Swaps in an antibody Fv modelled against a HicA family toxin

The target was a type II toxin-antitoxin system HicA family toxin from Alphaproteobacteria.

Target sequence: MISRRRMSAWCNRTHFMLAFFASNSHLAPMNSKHRKTLAAVFTDPVSGTIEWAAVESLLLAVGARLIEGSGSRVRLEKDGEVATFHGPHPAKEAKRYQVRDARDFLERIGVRP

Starting Fv, numbered sequentially along the heavy (H:) and light (L:) chains: VH: EVKLLESGPGLVQPSQTLSLTCTVSGFSMSSYIFSWVRQPPGKGLEWIAAINPNGITIYNSALKSRLSINRDTSKSQVFLKMNSLQTEDTAIYFCTRLRADGYLAYWGPGTMVTVSS VL: DIQMTQSPPSLSASLGDKVTITCQASQDIGNGPAWYQQKPGKAPRQLIRYVTYMVLGTPSRFSGSGSGRDFSFSISNVASEDIASYYCLQTYDFFTFGAGTKLEIK

Here is the predicted structure of the unmutated complex.
């Protein structure tokens, strides 16, 4: 049986509280490409076809900021949560473990499809 | 670096109005939710109020009739007013900023308010 | 209004013990509760959110569990730096802290 993550905001909040938190502009500015990437990052089994550039763009769009970078290595931070990534060279596609790391980071900062 | 710093009168008399200021630095406050939490000496934490980026406010139901939370993004400040103070309002008052997912994660050091004649 | 009944109000433990703190909500609140540590004279620090998610920097000897109305927080291998008060928090409808548990080392 495939286990689904049950961390959706509406399962853990009343309708009013969801609306109160939804005014947070960090989630509102995502474009349709970012939303498609977010959905793909949360797809099981973990995707191997997502371009790293799309994952990185998504992470920046949800408000993560670069706190350290060297060559292909980047360290991102939001709300005190930290993640480190090494860009896939020479391939364009993120490795499956990088997609899982991105999913884990997104969950830690409260971002879900 | 995220920083929240509360300031207030320290000592106030019963029936007076409490005015607290939280000064914010290290980030733009315009897209975040802020909250106040208090703690009477030797007692537990009590959530008081929050304000979202659209100016919508929520209050602890037991205190709502006496509370007002406001913000001024141009001054990087959040304010709390509490009317009709009583000795039971003696507490440390903390300013907090919420995470995007609605958890109280960033806290100031708190400011002590003593209500005594 | 949602009440969070936290127990015990205080605990006395020896170094190396396992201790467990509980919170019971007055209704089903899903799996959102968080746990906070407050050392004397300091602001609270979040240790756990979403019942089981350990905040960055939380020692692995801390854990959380539960669902619905019943939630637990455990410290295995209690150390001297764990002397603090601990609070649960519900965020389902507004915000309610439990009354707190003061942990002392005997």
């Amino acid at each position: 049986m495939i286990s689904r993550r049950r961390m959706s905001a509406w399962c853990n909040r009343t309708h009013f509280m969801l609306a109160f938190f939804a005014s947070n502009s960090h989630l509102a500015p995502m474009n349709s490409k970012h939303r498609k990437t977010l959905a793909a990052v949360f797809t099981d089994p973990v995707s191997g076809t997502i371009e790293w550039a799309a994952v990185e763009s998504l992470l920046l769009a949800v408000g993560a900021r670069l706190i350290e970078g060297s060559g292909s290595r980047v360290r991102l931070e939001k709300d005190g949560e930290v993640a480190t990534f090494h860009g896939p060279h020479p391939a364009k596609e993120a490795k499956r473990y990088q997609v899982r790391d991105a999913r884990d980071f997104l969950e830690r900062i409260g971002v879900r499809p | 670096e995220v920083k929240l710093l509360e300031s207030g009168p320290g000592l106030v008399q019963p029936s007076q109005t409490l005015s607290l200021t939280c000064t914010v630095s290290g980030f733009s406050m315009s897209s975040y939710i802020f909250s106040w939490v208090r703690q009477p000496p030797g007692k537990g934490l009590e959530w008081i109020a929050a304000i979202n980026p659209n100016g919508i406010t929520i209050y602890n139901s037991a205190l709502k009739s006496r509370l007002s939370i406001n913000r001024d993004t141009s001054k990087s400040q959040v304010f709390l007013k509490m009317n009709s103070l009583q000795t039971e309002d003696t507490a440390i008052y903390f300013c907090t900023r919420l995470r995007a997912d609605g958890y109280l994660a960033y806290w100031g050091p708190g400011t002590m308010v003593t209500v005594s004649s | 209004d949602i009440q969070m009944t936290q127990s015990p109000p205080s605990l006395s433990a020896s170094l190396g013990d396992k201790v467990t703190i509980t919170c019971q909500a007055s209704q089903d609140i899903g799996n959102g509760p968080a746990w906070y540590q407050q050392k004397p004279g300091k602001a609270p620090r979040q240790l756990i959110r979403y019942v089981t998610y350990m905040v960055l920097g939380t020692p692995s000897r801390f854990s959380g569990s539960g669902s619905g109305r019943d939630f637990s927080f455990s410290i295995s291998n209690v150390a001297s730096e764990d002397i603090a008060s601990y609070y649960c928090l519900q965020t389902y409808d507004f915000f309610t802290f439990g009354a707190g548990t003061k942990l002392e080392i005997k």

All structures and outcomes here were computed, and none was measured.

The first step, H:S31->E in CDR-H1, left predicted binding about the same. Serine had only grazed the target's N24 and S25, and glutamate extended that faint contact to S23 and A28. Elsewhere, H:D101 came away from the target's G110. The position seemed too peripheral for the added charge to matter, and the starting design remained the parent sequence.

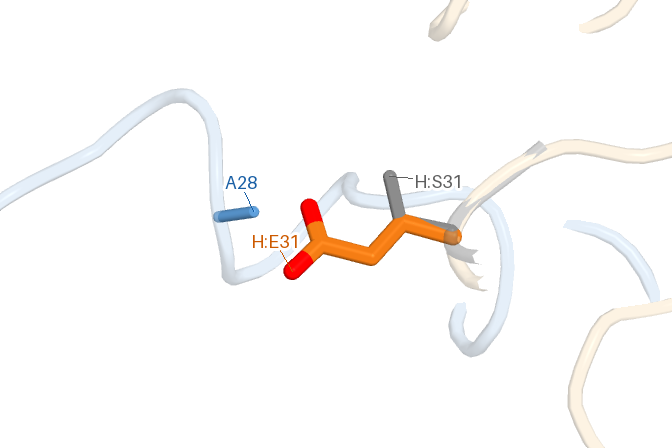
H:S31->E near target A28, with the old side chain gray, the new one orange and target residues blue. Throughout, dashed lines are the polar contacts of just the one model drawn; the text goes by what most predictions agree on, which may be fewer bonds.

Together, H:R99->L, H:G102->L and L:F95->Y were predicted to weaken binding. H:R99 had formed a salt bridge with target E81 and a hydrogen bond to the R108 backbone, neither possible for a leucine side chain. H:G102 had lain near target R13 and F21, and L:F95 against M17 and F21. The variant could not be placed reliably, so the cause stayed open, and the swaps were dropped.

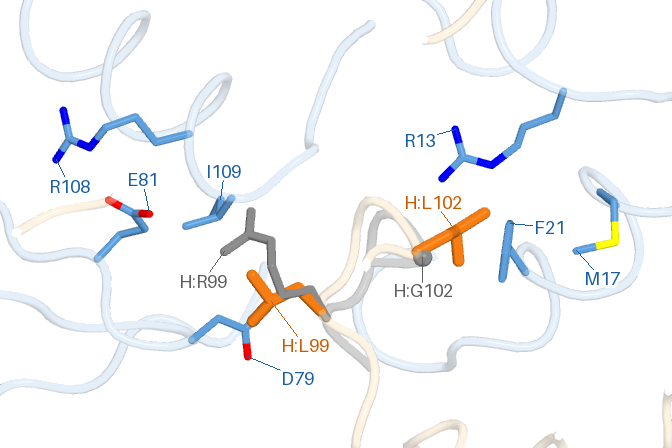
H:R99->L and H:G102->L with target R13, F21, D79 and E81.

H:I56->Q in CDR-H2 made no clear difference to predicted binding. Glutamine rested on target F20 as isoleucine had, although H:N52 lost its hydrogen bond to target S23. The parent sequence stood.

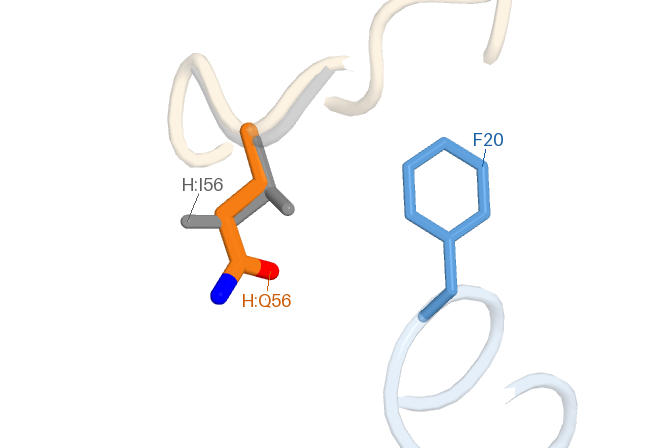
H:I56->Q beside target F20.

With H:I33->P in CDR-H1, the Fv was about as likely to bind, by the model. Isoleucine had touched both F20 and F21 of the target, while the compact proline reached only F21. H:P53 also left target S23, and H:D101 left G110. The contacts did not explain why these losses were tolerated, and the swap was not kept.

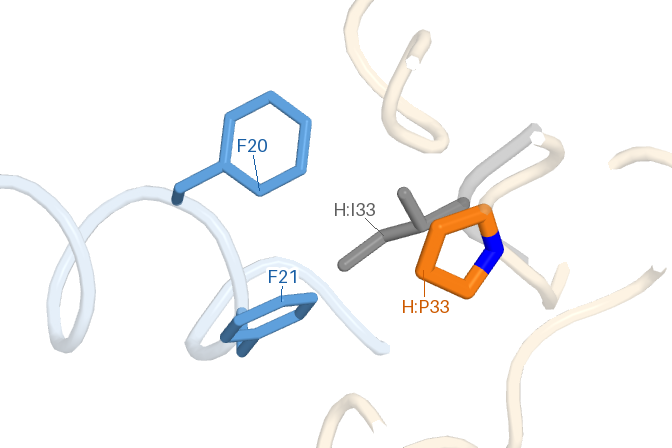
H:I33->P with target F20 and F21.

The next step combined H:L98->V, L:R49->D and L:Y53->Q, and predicted binding held level. The shorter valine nearly lost target F21. Framework residue L:R49 and CDR-L2 residue L:Y53 had both bonded to target E81 and R108; aspartate found no lasting partner, and glutamine lay against R6. H:R97 lost its salt bridge to target D79, but H:F27 and H:Y32 gained contact there, perhaps compensating. The parent sequence was unchanged.

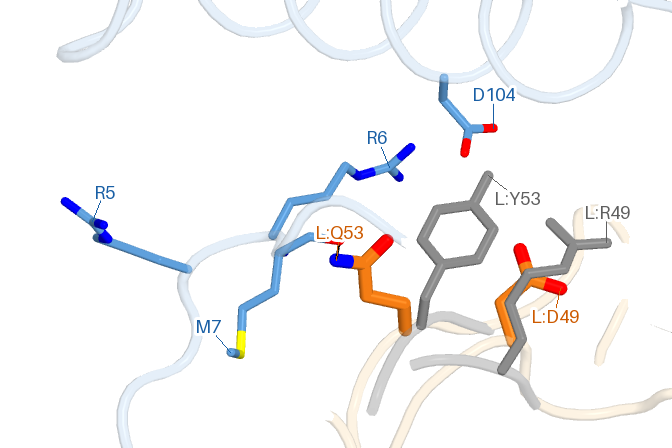
L:Y53->Q and L:R49->D with target R5, R6, M7 and D104.

H:A50->N in CDR-H2 gave a predicted loss. Alanine's methyl group had sat against target F20, and the variant had no dependable bound structure. A larger, polar amide probably fitted poorly beside that ring, and alanine stayed.

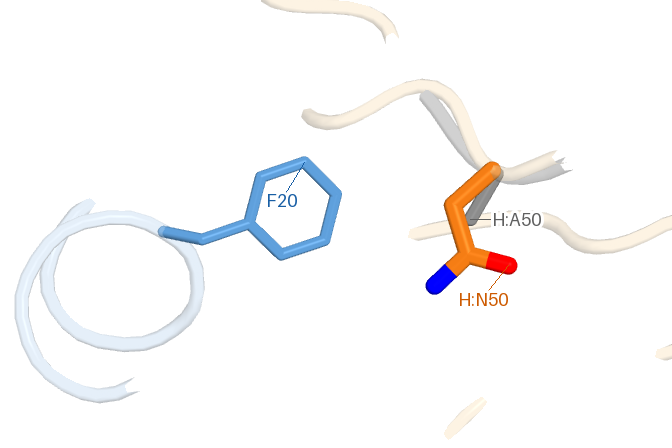
H:A50->N beside target F20.

After H:I56->R, predicted binding was essentially unchanged. Arginine, whose long stem can lie along an aromatic ring, kept isoleucine's contact with target F20. It was not carried forward.

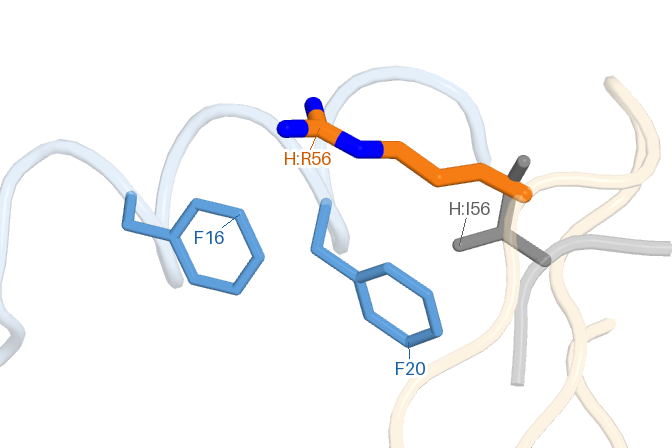
H:I56->R with target F16 and F20.

The variant with H:I58->A, L:Y53->F and L:T91->S was expected to be a weaker binder. H:I58 had covered target F16, M17 and F20, a hydrophobic patch that alanine could hardly span. Phenylalanine lacked the hydroxyl for L:Y53's bonds to target E81 and R108, while L:T91 had held R13 through its backbone, which serine retained. Lost packing was a plausible cause, but no swap was isolated and no reliable complex emerged. All were discarded.

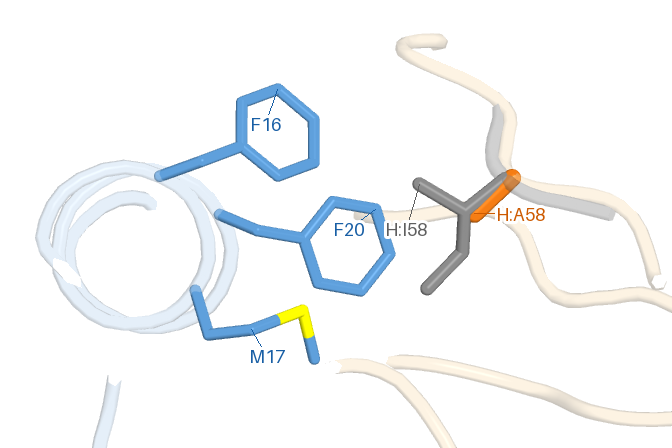
H:I58->A with target F16, M17 and F20.

H:I56->D brought neither a predicted gain nor a loss. Aspartate still met target F20, though L:R49 lost its bond to the target's R108 backbone. Neutral, positive and negative replacements had now fared alike, suggesting a partly exposed position. The parent sequence kept isoleucine.

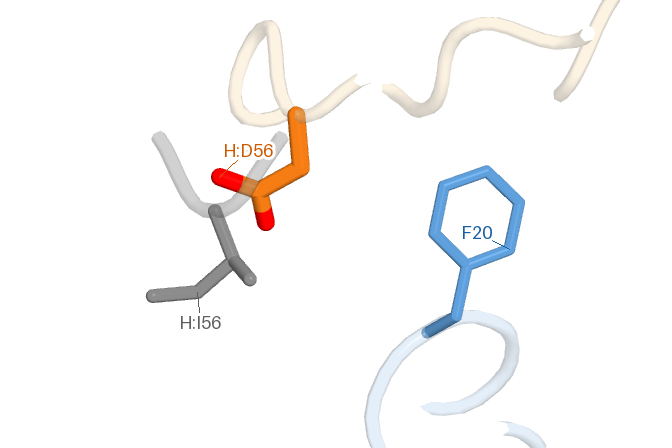
H:I56->D beside target F20.

H:R99->T, H:A105->H and L:V55->L were together predicted to strengthen binding. In CDR-H3, threonine gave up arginine's links to target E81, R108 and I109, stayed against D79 and made a backbone hydrogen bond to N24. Neither H:A105 nor L:V55 had made steady contact, but histidine now packed against target D79 and bonded to its backbone, and leucine reached G80.

Nearby, L:R49 traded its backbone partner from target R108 to D79, L:Y53 bonded to the V82 backbone, and L:L56 reached I67. A closer fit around the target's D79 loop may have outweighed the lost salt bridge, though no single swap could be credited. This variant became the parent sequence.

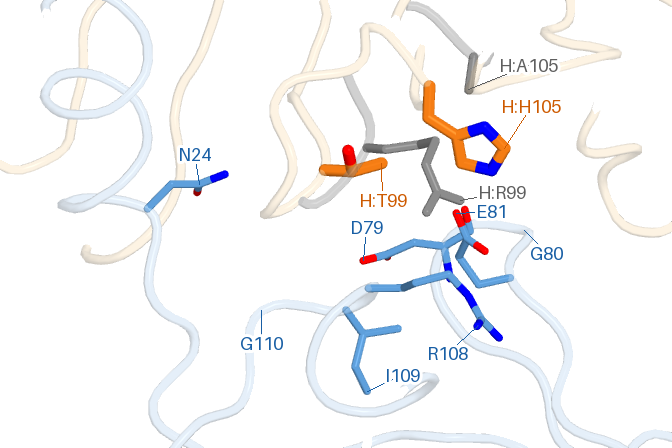
H:R99->T and H:A105->H with target N24, D79, G80 and E81.

On its own, L:F95->Y in CDR-L3 left predicted binding near that of the new parent sequence. Phenylalanine had packed against target M17 and F21, whereas tyrosine only brushed them. The hydroxyl seemed to offer nothing on this nonpolar surface, and was not kept.

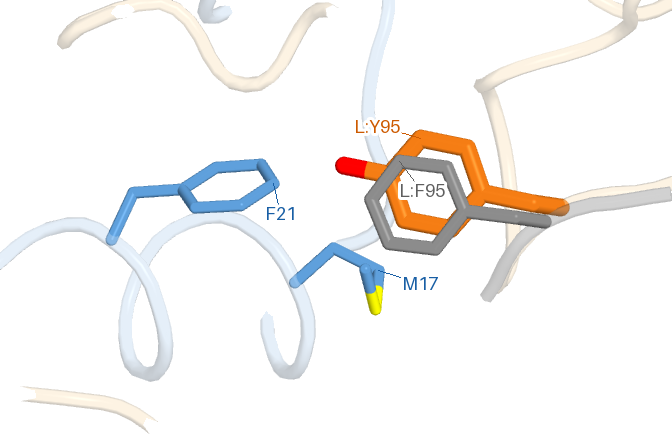
L:F95->Y with target M17 and F21.

With H:G102->E, L:R49->V and L:L56->H, the Fv was less likely to bind, by the model. Valine could not reproduce L:R49's bonds to target D79 and E81. Histidine replaced a leucine lying across target I67, E77 and V82, and glutamate added bulk and charge near R13 and F21. Any of these might have hurt, and the bound arrangement was too uncertain to tell. The parent sequence stood.

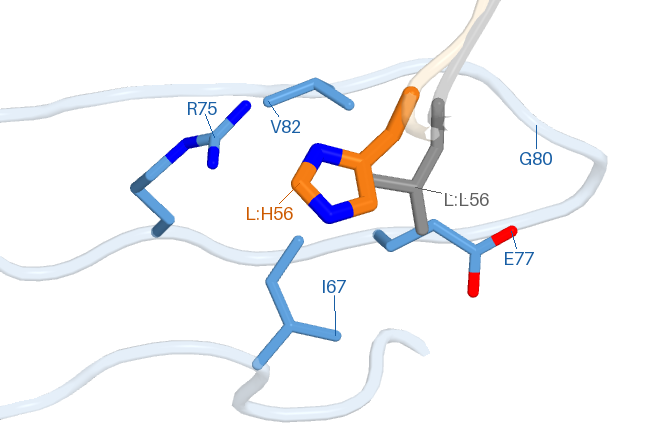
L:L56->H with target I67, E77, G80 and V82.

Predicted binding was weaker for H:S31->R, H:A50->M and L:Y50->R. H:S31 had only skimmed the target's S23 to H26 stretch, H:A50 had touched F20, and L:Y50 had rested on R108. No trustworthy complex was obtained. Methionine may have crowded F20, as asparagine may have earlier, or the new light-chain arginine may have repelled R108. None was retained.

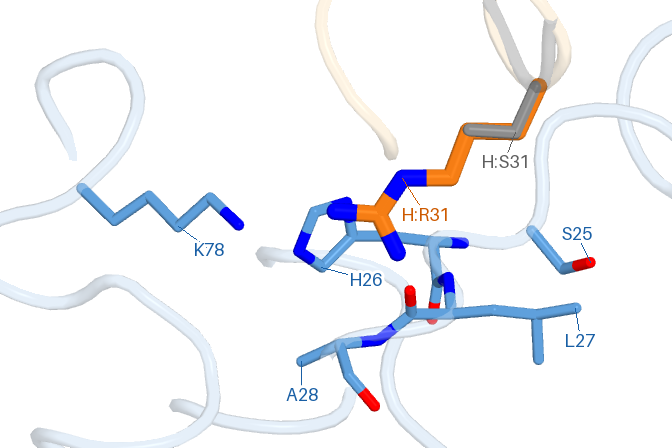
H:S31->R with target S25, H26 and L27.

H:D101->T in CDR-H3 produced a large predicted gain. Threonine preserved aspartate's backbone hydrogen bond to target R13 and added packing against W10. L:Y50 gained contact with target A9 and a hydrogen bond to E81, and L:Y53 bonded to R108, while L:N31 let go of N12. A neutral, methyl-bearing side chain probably suited the tryptophan better than a carboxylate, which is costly to bury. The swap joined the parent sequence.

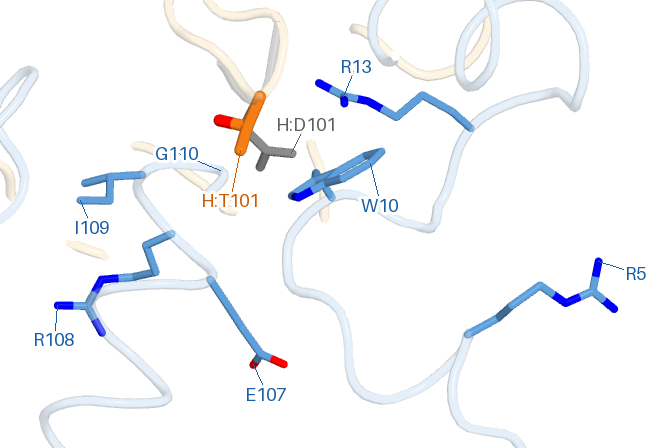
H:D101->T with target W10, R13 and R108.

H:N52->F, H:R97->L and L:Y53->N were predicted to weaken binding greatly. Phenylalanine removed the amide that had bonded to the target's F20 backbone, and leucine removed the salt bridge to D79. Asparagine was much shorter than the tyrosine that had spanned target E81, V82 and R108. Losing these polar links at once may have been too much, though the model gave no firm placement to confirm it. The swaps were rejected.

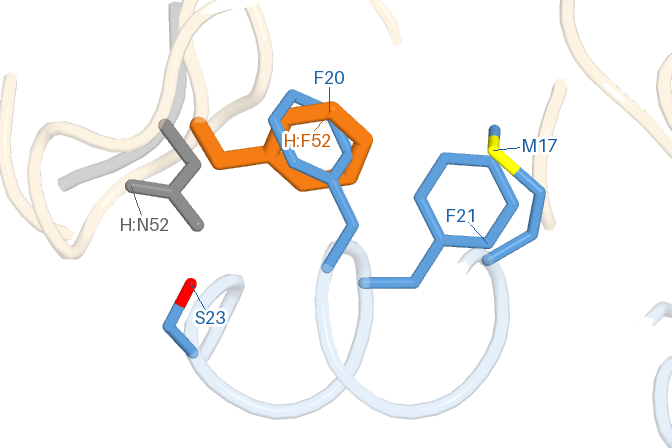
H:N52->F with target M17, F20, F21 and S23.

The variant carrying H:S31->K, H:G102->S and L:Y92->D was expected to be a far weaker binder. The replaced serine and glycine had made only glancing contacts, but L:Y92 in CDR-L3 had lain along target N12, R13 and T14, pairing backbones with T14. Losing its ring was a likely cost, as was giving up glycine's flexibility. Without a reliable complex these could not be separated, and the parent sequence stayed.

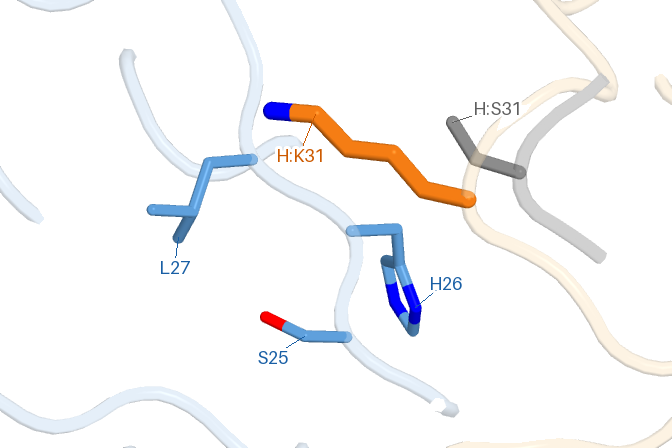
H:S31->K with target S25, H26 and L27.

The best design carried H:R99->T, H:D101->T, H:A105->H and L:V55->L. Its predicted binding was far stronger than at the start, with moderate confidence in the modelled interface.

Final Fv: VH: EVKLLESGPGLVQPSQTLSLTCTVSGFSMSSYIFSWVRQPPGKGLEWIAAINPNGITIYNSALKSRLSINRDTSKSQVFLKMNSLQTEDTAIYFCTRLTATGYLHYWGPGTMVTVSS VL: DIQMTQSPPSLSASLGDKVTITCQASQDIGNGPAWYQQKPGKAPRQLIRYVTYMLLGTPSRFSGSGSGRDFSFSISNVASEDIASYYCLQTYDFFTFGAGTKLEIK

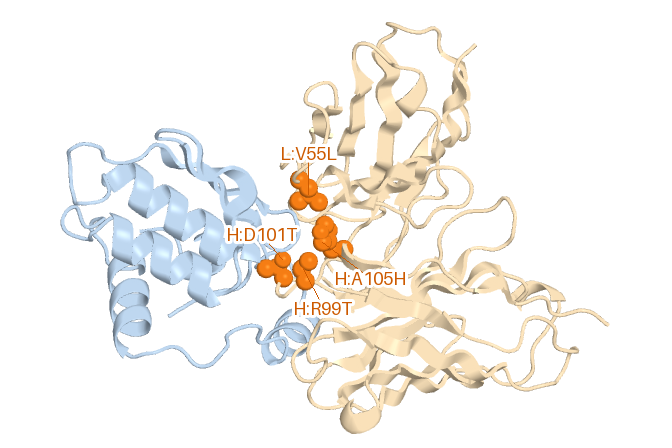
The final complex, with the target pale blue, the binder pale orange and changed side chains as orange spheres.

Overall, the predictions favored covering the target's F16, M17, F20 and F21 with nonpolar side chains at H:I33, H:I58, L:F94 and L:F95, a small residue at H:A50, and the amide of H:N52 at the F20 backbone. The clearest single preference was for neutral threonine over aspartate at H:101, beside target W10, with L:Y92 lying along N12 to T14 nearby.

Around target D79 to V82, the favored design combined the positive charges of H:R97 and L:R49, threonine at H:99, histidine at H:105, and leucines at L:55 and L:56, while L:Y50 and L:Y53 bridged E81 and R108. H:56 tolerated varied chemistry, and L:49 and L:53 could be replaced in one combination without predicted loss.

The predictions argued against enlarging H:A50. Replacing H:G102, trimming H:I58 or L:Y92, and stripping several polar links at once also looked unfavorable, but these were only tried in combination.